Researcher: The target is a YCII-related domain-containing protein: MTTDGKVAAQRYLISFDDGAMDSIPEEDLPSVGEAAHKVLRDAKAAGVWIFGCGVGRQQSTIVATDGTITAGPVQETKAVIGGFSIIEVSSREEAHIWAARFAAACRCAQEVREIMFDPES

The starting nanobody, numbered sequentially rather than by an antibody scheme, is: EVQLVESGGGLVQPGGSLRLSCAASGRIDSFERLAWYRQAPGKGRELVAGISSTGYIRYADSVKGRFTISRDNAKNTLYLQMNSLRPEDTAVYYCAAIEISGFGGQRGGIEVIYYWGQGTLVTVSS

Co-folded model of the target and the binder:
């Protein structure tokens, strides 16, 4: 971790919603997956990859503050995450470059959000 | 394991209608995609219509506006309503349940696994 605040790396969440890939023909999905994994490997090689994965389509569960478990999603949910990547880069512009590569590989738009700094994470 | 059984095929005149059904032994809402395919004599199996678990629907160009795919999760059944039938629609129609695996972290990327029914014959002739 650098102490120079002007060059400090920032983490970004790059995600797409469940269903965003539904228009992709089944026969294309293996090659789409391989293209996405190539971008992942490139991000690892560039030293910017933190973590990421597809998120399963299982029925979600909601755990309330008292520990009660109910079926999800939360009733106001408009969209659920289908997949995500967390990268660490030196600028928002750099994050957009990686997001564009993921968007092309996955054939779906990628939402980019800055992750709050937390030295404990 | 899932078992799929199609029904509703038969002989019909051009311009007529048929409704195909596909009864499933497993829950159809657990599959990423469900579809109808068809195979005409001497041809390969081709997609007719598909529906995803989120409700995205896709049709082959040759059937758009004439065919409607739907599902009834309570009855665990996939349907294909076929209207304005033409002789070139003559084929064996197959129900398919499609499992898509490879949610991140799996080697080799995304895998697509098809589960097929036995097929039901549709013949369109005068």
């Amino acid at each position: 971790m650098t102490t120079d605040g002007k060059v400090a790396a920032q983490r970004y969440l790059i995600s797409f919603d469940d269903g965003a890939m539904d228009s992709i023909p089944e026969e294309d999905l293996p090659s789409v997956g391989e293209a996405a994994h190539k971008v992942l490997r490139d991000a690892k090689a560039a030293g910017v990859w933190i973590f990421g994965c597809g998120v399963g389509r299982q029925q979600s569960t909601i755990v309330a503050t008292d520990g009660t478990i109910t079926a999800g999603p939360v009733q106001e949910t408009k969209a659920v995450i289908g997949g995500f990547s967390i990268i660490e880069v030196s600028s928002r512009e750099e994050a957009h470059i990686w997001a564009a590569r993921f968007a092309a590989a996955c054939r779906c738009a990628q939402e980019v959000r800055e992750i709050m700094f937390d030295p404990e994470s | 394991e899932v078992q799929l059984v199609e029904s509703g095929g038969g002989l019909v005149q051009p311009g007529g209608s048929l409704r195909l059904s596909c009864a499933a032994s497993g829950r159809i809402d657990s599959f990423e995609r469900l579809a109808w395919y068809r195979q005409a004599p001497g041809k390969g199996r081709e997609l007719v219509a598909g529906i995803s678990s989120t409700g995205y629907i896709r049709y082959a160009d040759s059937v758009k506006g004439r065919f409607t795919i739907s599902r009834d999760n309570a009855k665990n059944t996939l349907y294909l309503q076929m209207n304005s039938l033409r002789p070139e629609d003559t084929a064996v129609y197959y129900c398919a349940a499609i499992e898509i695996s490879g949610f991140g972290g799996q080697r080799g990327g995304i895998e697509v696994i098809y589960y097929w029914g036995q097929g039901t014959l549709v013949t369109v002739s005068s």

Modeller: All structures and binding outcomes here are computer predictions, not measurements.

Researcher: What does the binder mutation S101K, in CDR3, do?

Modeller: It improves predicted binding and becomes the template, the best design so far, on which further mutations are made. Neither serine nor lysine touches the target steadily. The pose shifts, but no direct contact explains the gain.

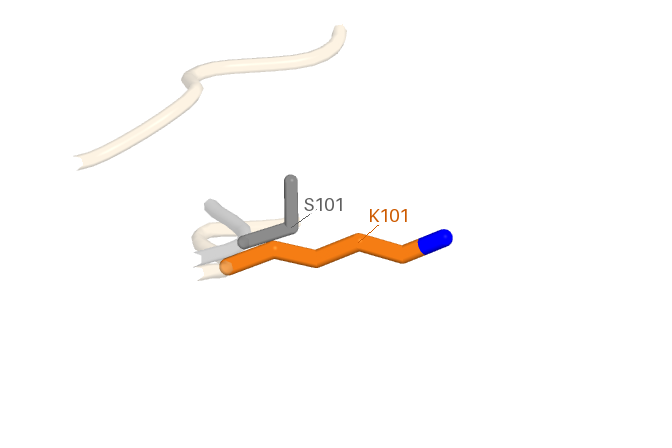
Binder S101K, with the old side chain gray and the new orange; target residues, blue in close-ups, are too distant to appear here. In every panel, a dashed line is a polar contact in that particular model; the discussion ignores those that don't recur across predictions.

Researcher: How about Y56K with R58Y, in CDR2?

Modeller: Predicted binding is greatly reduced, so the template stays. There, binder Y56 rests against target D22 and S23, while binder R58 forms a salt bridge with target E26. The variant cannot be placed reliably, and either loss could be responsible.

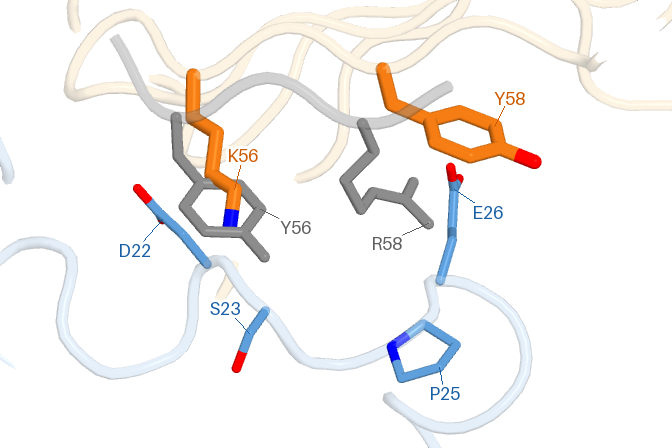
Binder Y56K and R58Y beside target D22, S23, P25 and E26.

Researcher: And S52H, in the same loop?

Modeller: This sharply reduces predicted binding and is dropped. The serine sits against target D22 and hydrogen-bonds to it. Histidine yields no dependable pose, perhaps because its ring is too bulky for a space that suits a hydroxyl.

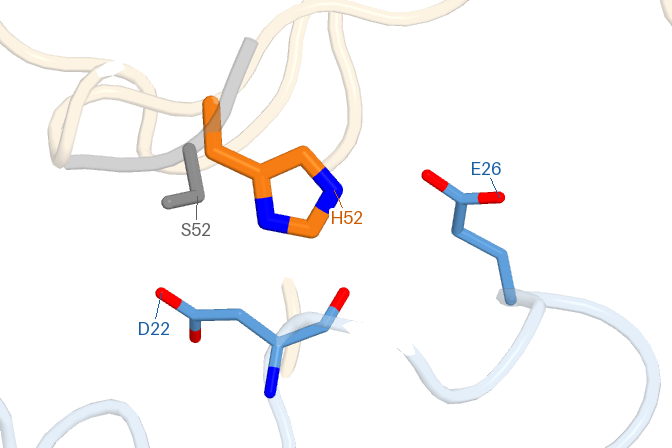
Binder S52H with target D22 and E26.

Researcher: What happens with R33I, in CDR1?

Modeller: Predicted binding is much reduced, and arginine stays. Binder R33 hydrogen-bonds to the backbone of target M21, D22 and I24, lies against D22 and E26, and forms a salt bridge with E26. Isoleucine offers neither charge nor side-chain hydrogen bonds, which probably explains why no convincing complex emerges.

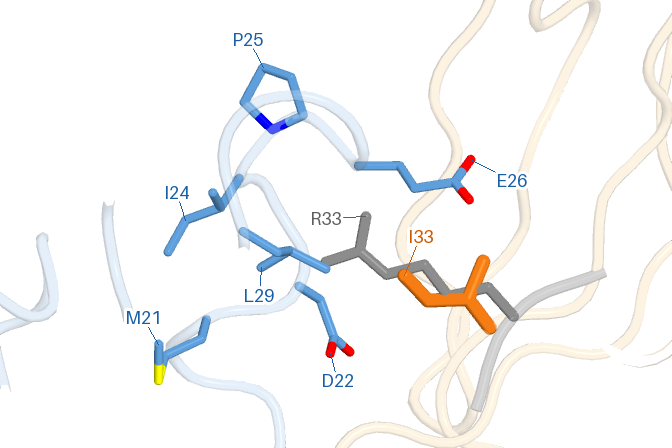
Binder R33I with target M21, D22, I24 and E26.

Researcher: What about G104F with Y114F, in CDR3?

Modeller: Together they improve predicted binding, and both join the template. Binder G104 only grazes target C53, whereas phenylalanine nestles against target A36, L40, G52, C53 and F102. Binder F114 also makes fuller contact with target E26 than the tyrosine does. Covering that largely hydrophobic patch with a ring is a plausible benefit, but this round cannot divide the credit.

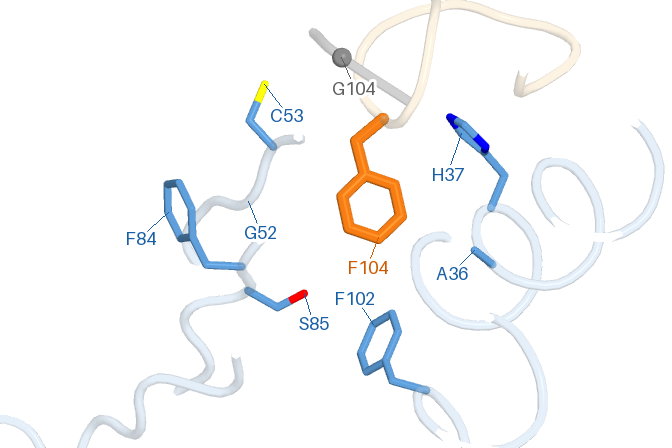
Binder G104F among target A36, G52, C53 and F102.

Researcher: Does I57L, in CDR2, matter?

Modeller: Predicted binding is essentially unchanged, so the template keeps isoleucine. Neither of these similar side chains makes lasting contact with the target.

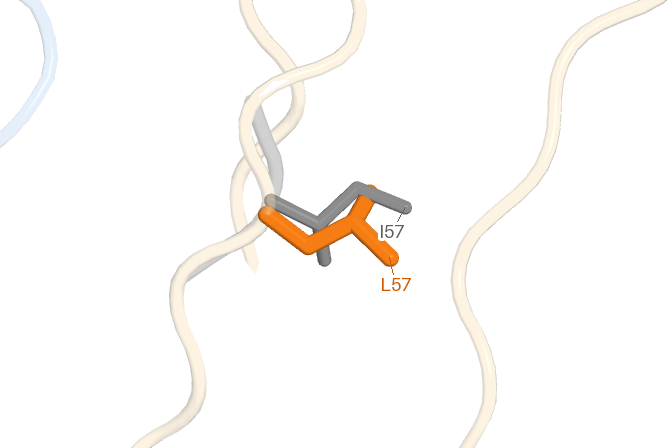
Binder I57L, with no target residue near enough to show.

Researcher: How does R33S in CDR1 fare with S53G in CDR2?

Modeller: The pair reduces predicted binding severely and is discarded. It removes the arginine's network around target D22 and E26, along with the serine that touches and hydrogen-bonds to target R57. No reliable pose remains. Given R33I, losing arginine may be enough, but the cost of S53G is unknown.

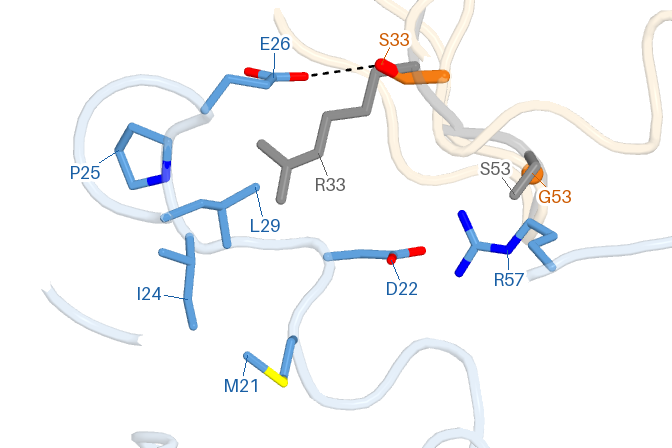
Binder R33S and S53G with target D22, E26 and R57.

Researcher: And Y56R alone, in CDR2?

Modeller: Predicted binding is reduced, so tyrosine stays. Arginine still touches target D22 and adds a hydrogen bond to the target's G19 backbone, while binder F104 gains contact with target F84. However, contact with target S23 disappears. The flat ring may fit this loop better than a flexible, charged chain.

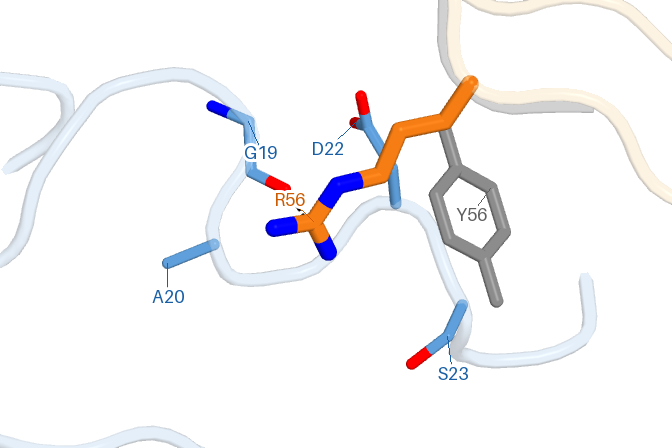
Binder Y56R near target G19, A20, D22 and S23.

Researcher: What comes of F104R with G108A, in CDR3?

Modeller: A large reduction in predicted binding, and neither is kept. The variant has no trustworthy placement. Arginine probably suits the hydrophobic patch around target A36 and L40 poorly. Binder G108 has no steady contact, but replacing glycine could also restrict the loop.

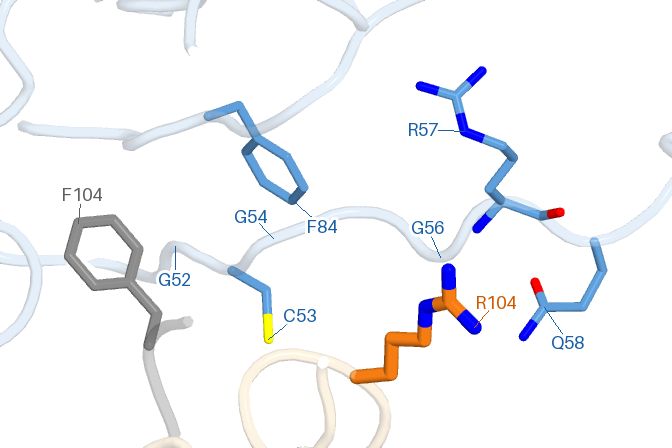
Binder F104R, overlaid on the template's pose, near target G52, C53, G54 and F84.

Researcher: What about S30R in CDR1 with Q106S in CDR3?

Modeller: They leave predicted binding about the same, and the template stands. Neither position engages the target consistently, before or after mutation.

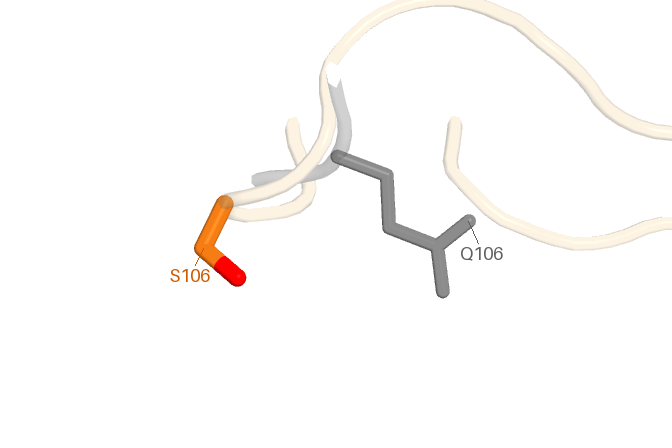
Binder Q106S, with no target residue within drawing range.

Researcher: And G109S, in CDR3?

Modeller: There is no appreciable change in predicted binding, so glycine stays. Both residues merely brush target G33 and H37.

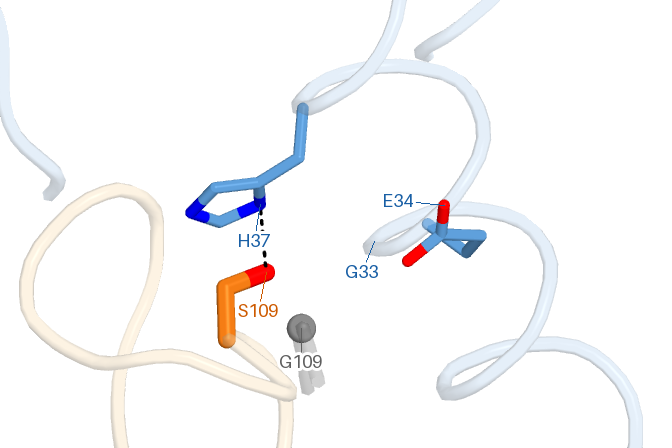
Binder G109S beside target G33, E34 and H37.

Researcher: Suppose G109S comes with Y56P, in CDR2?

Modeller: Then predicted binding is strongly reduced, and the pair is rejected. Binder S109 now lies against target P30, G33 and E34, while binder P56 keeps contact with target D22 but loses S23. Since G109S alone is neutral, proline is the likelier cause: it removes the aromatic ring and constrains the backbone.

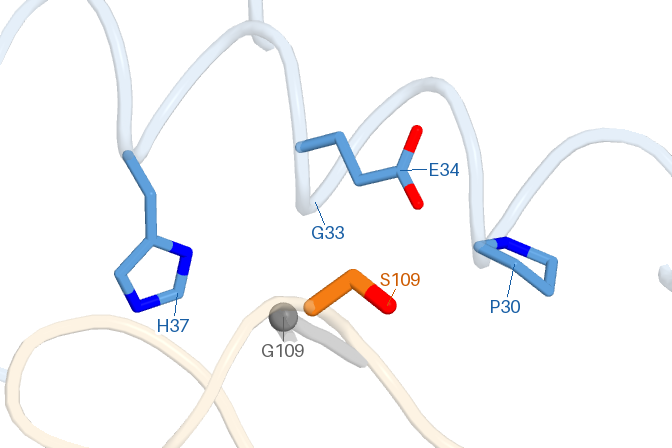
Binder G109S with target P30, G33, E34 and H37.

Researcher: How about R33Q in CDR1 with F103L in CDR3?

Modeller: Predicted binding is reduced steeply, leaving the template as it is. Glutamine cannot reproduce arginine's salt bridge with target E26, and leucine replaces a ring that touches target F16, M21, A36, G54 and C106. The variant's pose is too uncertain to interpret, and both changes may contribute.

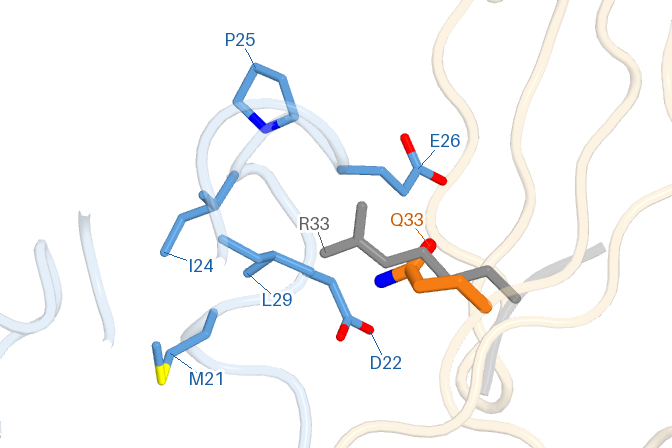
Binder R33Q near target M21, D22, I24 and E26.

Researcher: What do G102I and F114N do in CDR3?

Modeller: They reduce predicted binding and are not carried forward. Binder I102 reaches target G54, where glycine has no steady contact. But binder N114 loses the ring's contact with target E26, and binder F104 no longer meets target A36. Those losses may outweigh the gain.

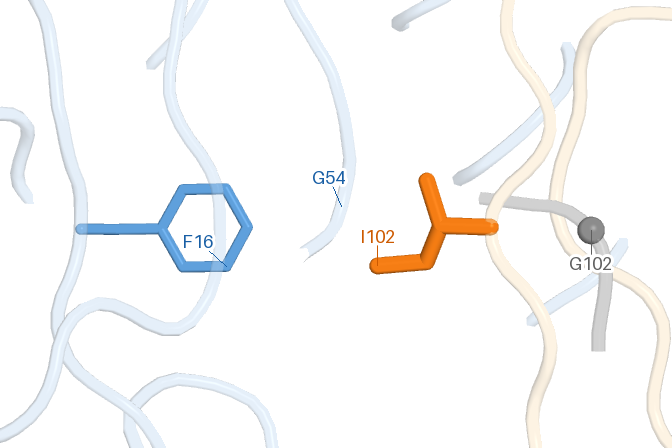
Binder G102I with target F16 and G54.

Researcher: And V112T, also in CDR3?

Modeller: Predicted binding is reduced, so valine remains. It touches target E26, L29 and P30, whereas threonine retains only L29. The two are similar in size, which suggests that this spot prefers a methyl group to a hydroxyl.

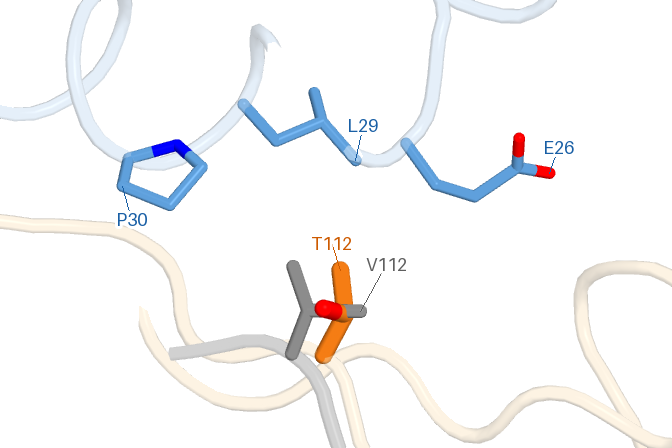
Binder V112T beside target E26, L29 and P30.

Researcher: What about R33K in CDR1 with G109D in CDR3?

Modeller: This round greatly reduces predicted binding, and neither mutation is adopted. Lysine keeps the salt bridge to target E26 and hydrogen bonds to the D22 and I24 backbone, but misses M21. Binder D109 only skims target H37. Elsewhere, binder F114 loses target E26, although binder R58 gains contact with target P25 and binder F104 gains a backbone hydrogen bond with target G54. Lysine may imperfectly replace arginine's branched hydrogen-bonding tip, but the added aspartate could also be costly.

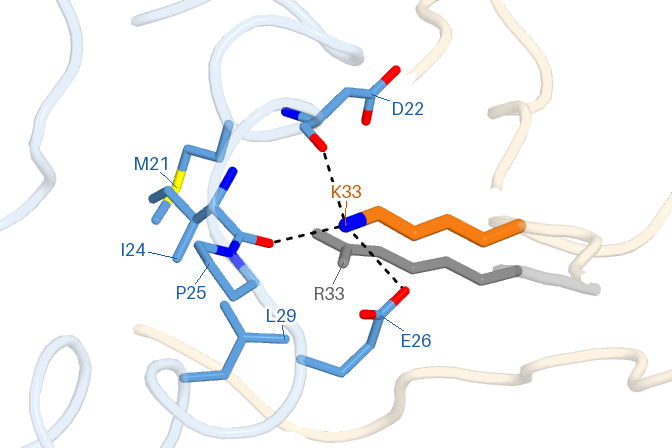
Binder R33K with target M21, D22, I24 and E26.

Researcher: How does E32D, in CDR1, fare?

Modeller: Predicted binding is improved, and D32 enters the template. Glutamate hardly touches target R57, while aspartate forms a salt bridge with it. The charge is the same, so the shorter side chain probably positions it better.

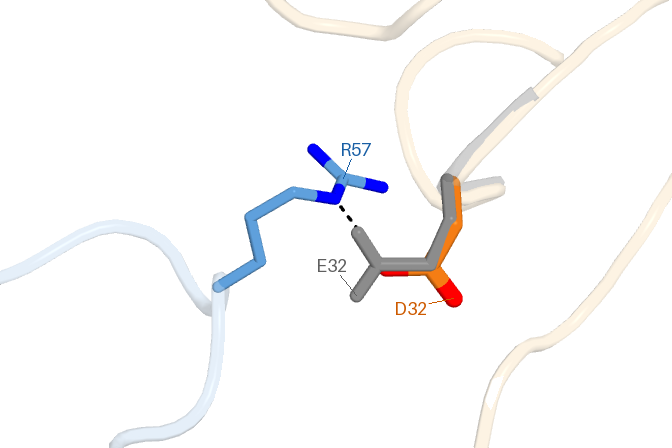
Binder E32D beside target R57.

Researcher: And D32G with R33Y, in that loop?

Modeller: Predicted binding is heavily reduced, so both are set aside. The mutations remove the charges that pair with target R57 and E26, and no credible pose emerges. Tyrosine is also unlikely to match arginine's hydrogen bonds to the target backbone, though the two mutations' effects cannot be separated.

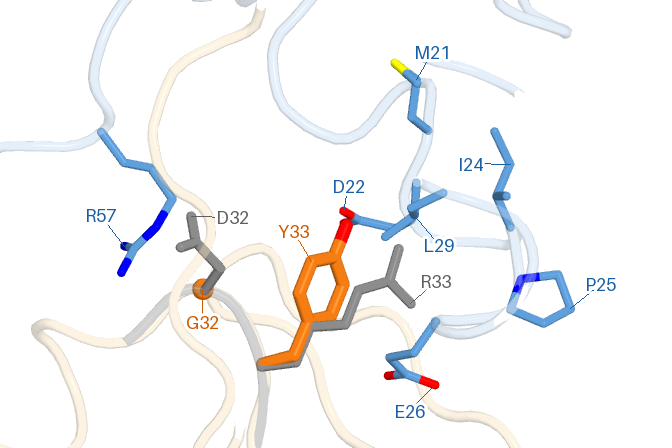
Binder D32G and R33Y, overlaid on the template's pose, with target D22, E26 and R57.

Researcher: Which design is best overall?

Modeller: The one carrying E32D, S101K, G104F and Y114F. Its predicted binding is greatly improved over the start, with moderate confidence in the modelled interface. Its sequence is: EVQLVESGGGLVQPGGSLRLSCAASGRIDSFDRLAWYRQAPGKGRELVAGISSTGYIRYADSVKGRFTISRDNAKNTLYLQMNSLRPEDTAVYYCAAIEIKGFFGQRGGIEVIFYWGQGTLVTVSS

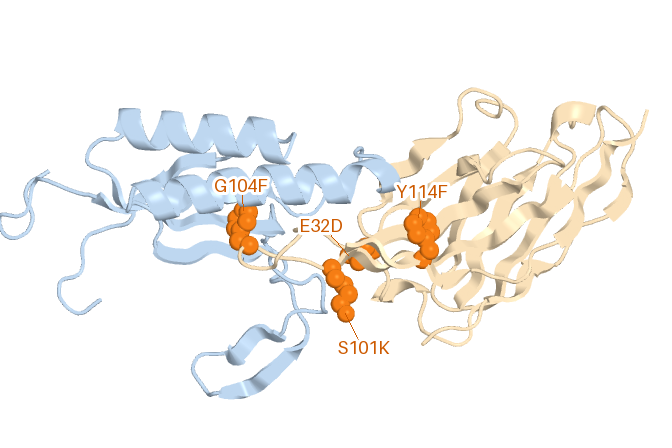
The final complex, with the target pale blue, the binder pale orange and the mutated side chains as orange spheres.

Researcher: What does this target want from a binder?

Modeller: The predictions favor precise polar contacts around target D22 and E26. These come from binder R33, which grips both backbone and acid, the small hydroxyl of S52 and the ring of Y56, with T54 and R58 alongside. A short acidic side chain at binder position 32 suits target R57.

They also favor hydrophobic side chains in CDR3: binder V112 against target E26 and L29, and the jointly introduced F104 and F114, with F104 covering the target patch around A36, L40, W49 and F102. Lysine at binder position 101 is favored too, for reasons the contacts leave open.

The predictions argue against histidine at binder position 52, giving up the ring at 56, or making the hydrophobic CDR3 contacts polar. Most consistently, they favor keeping binder R33, since every variant replacing it, alone or in a pair, has greatly reduced predicted binding.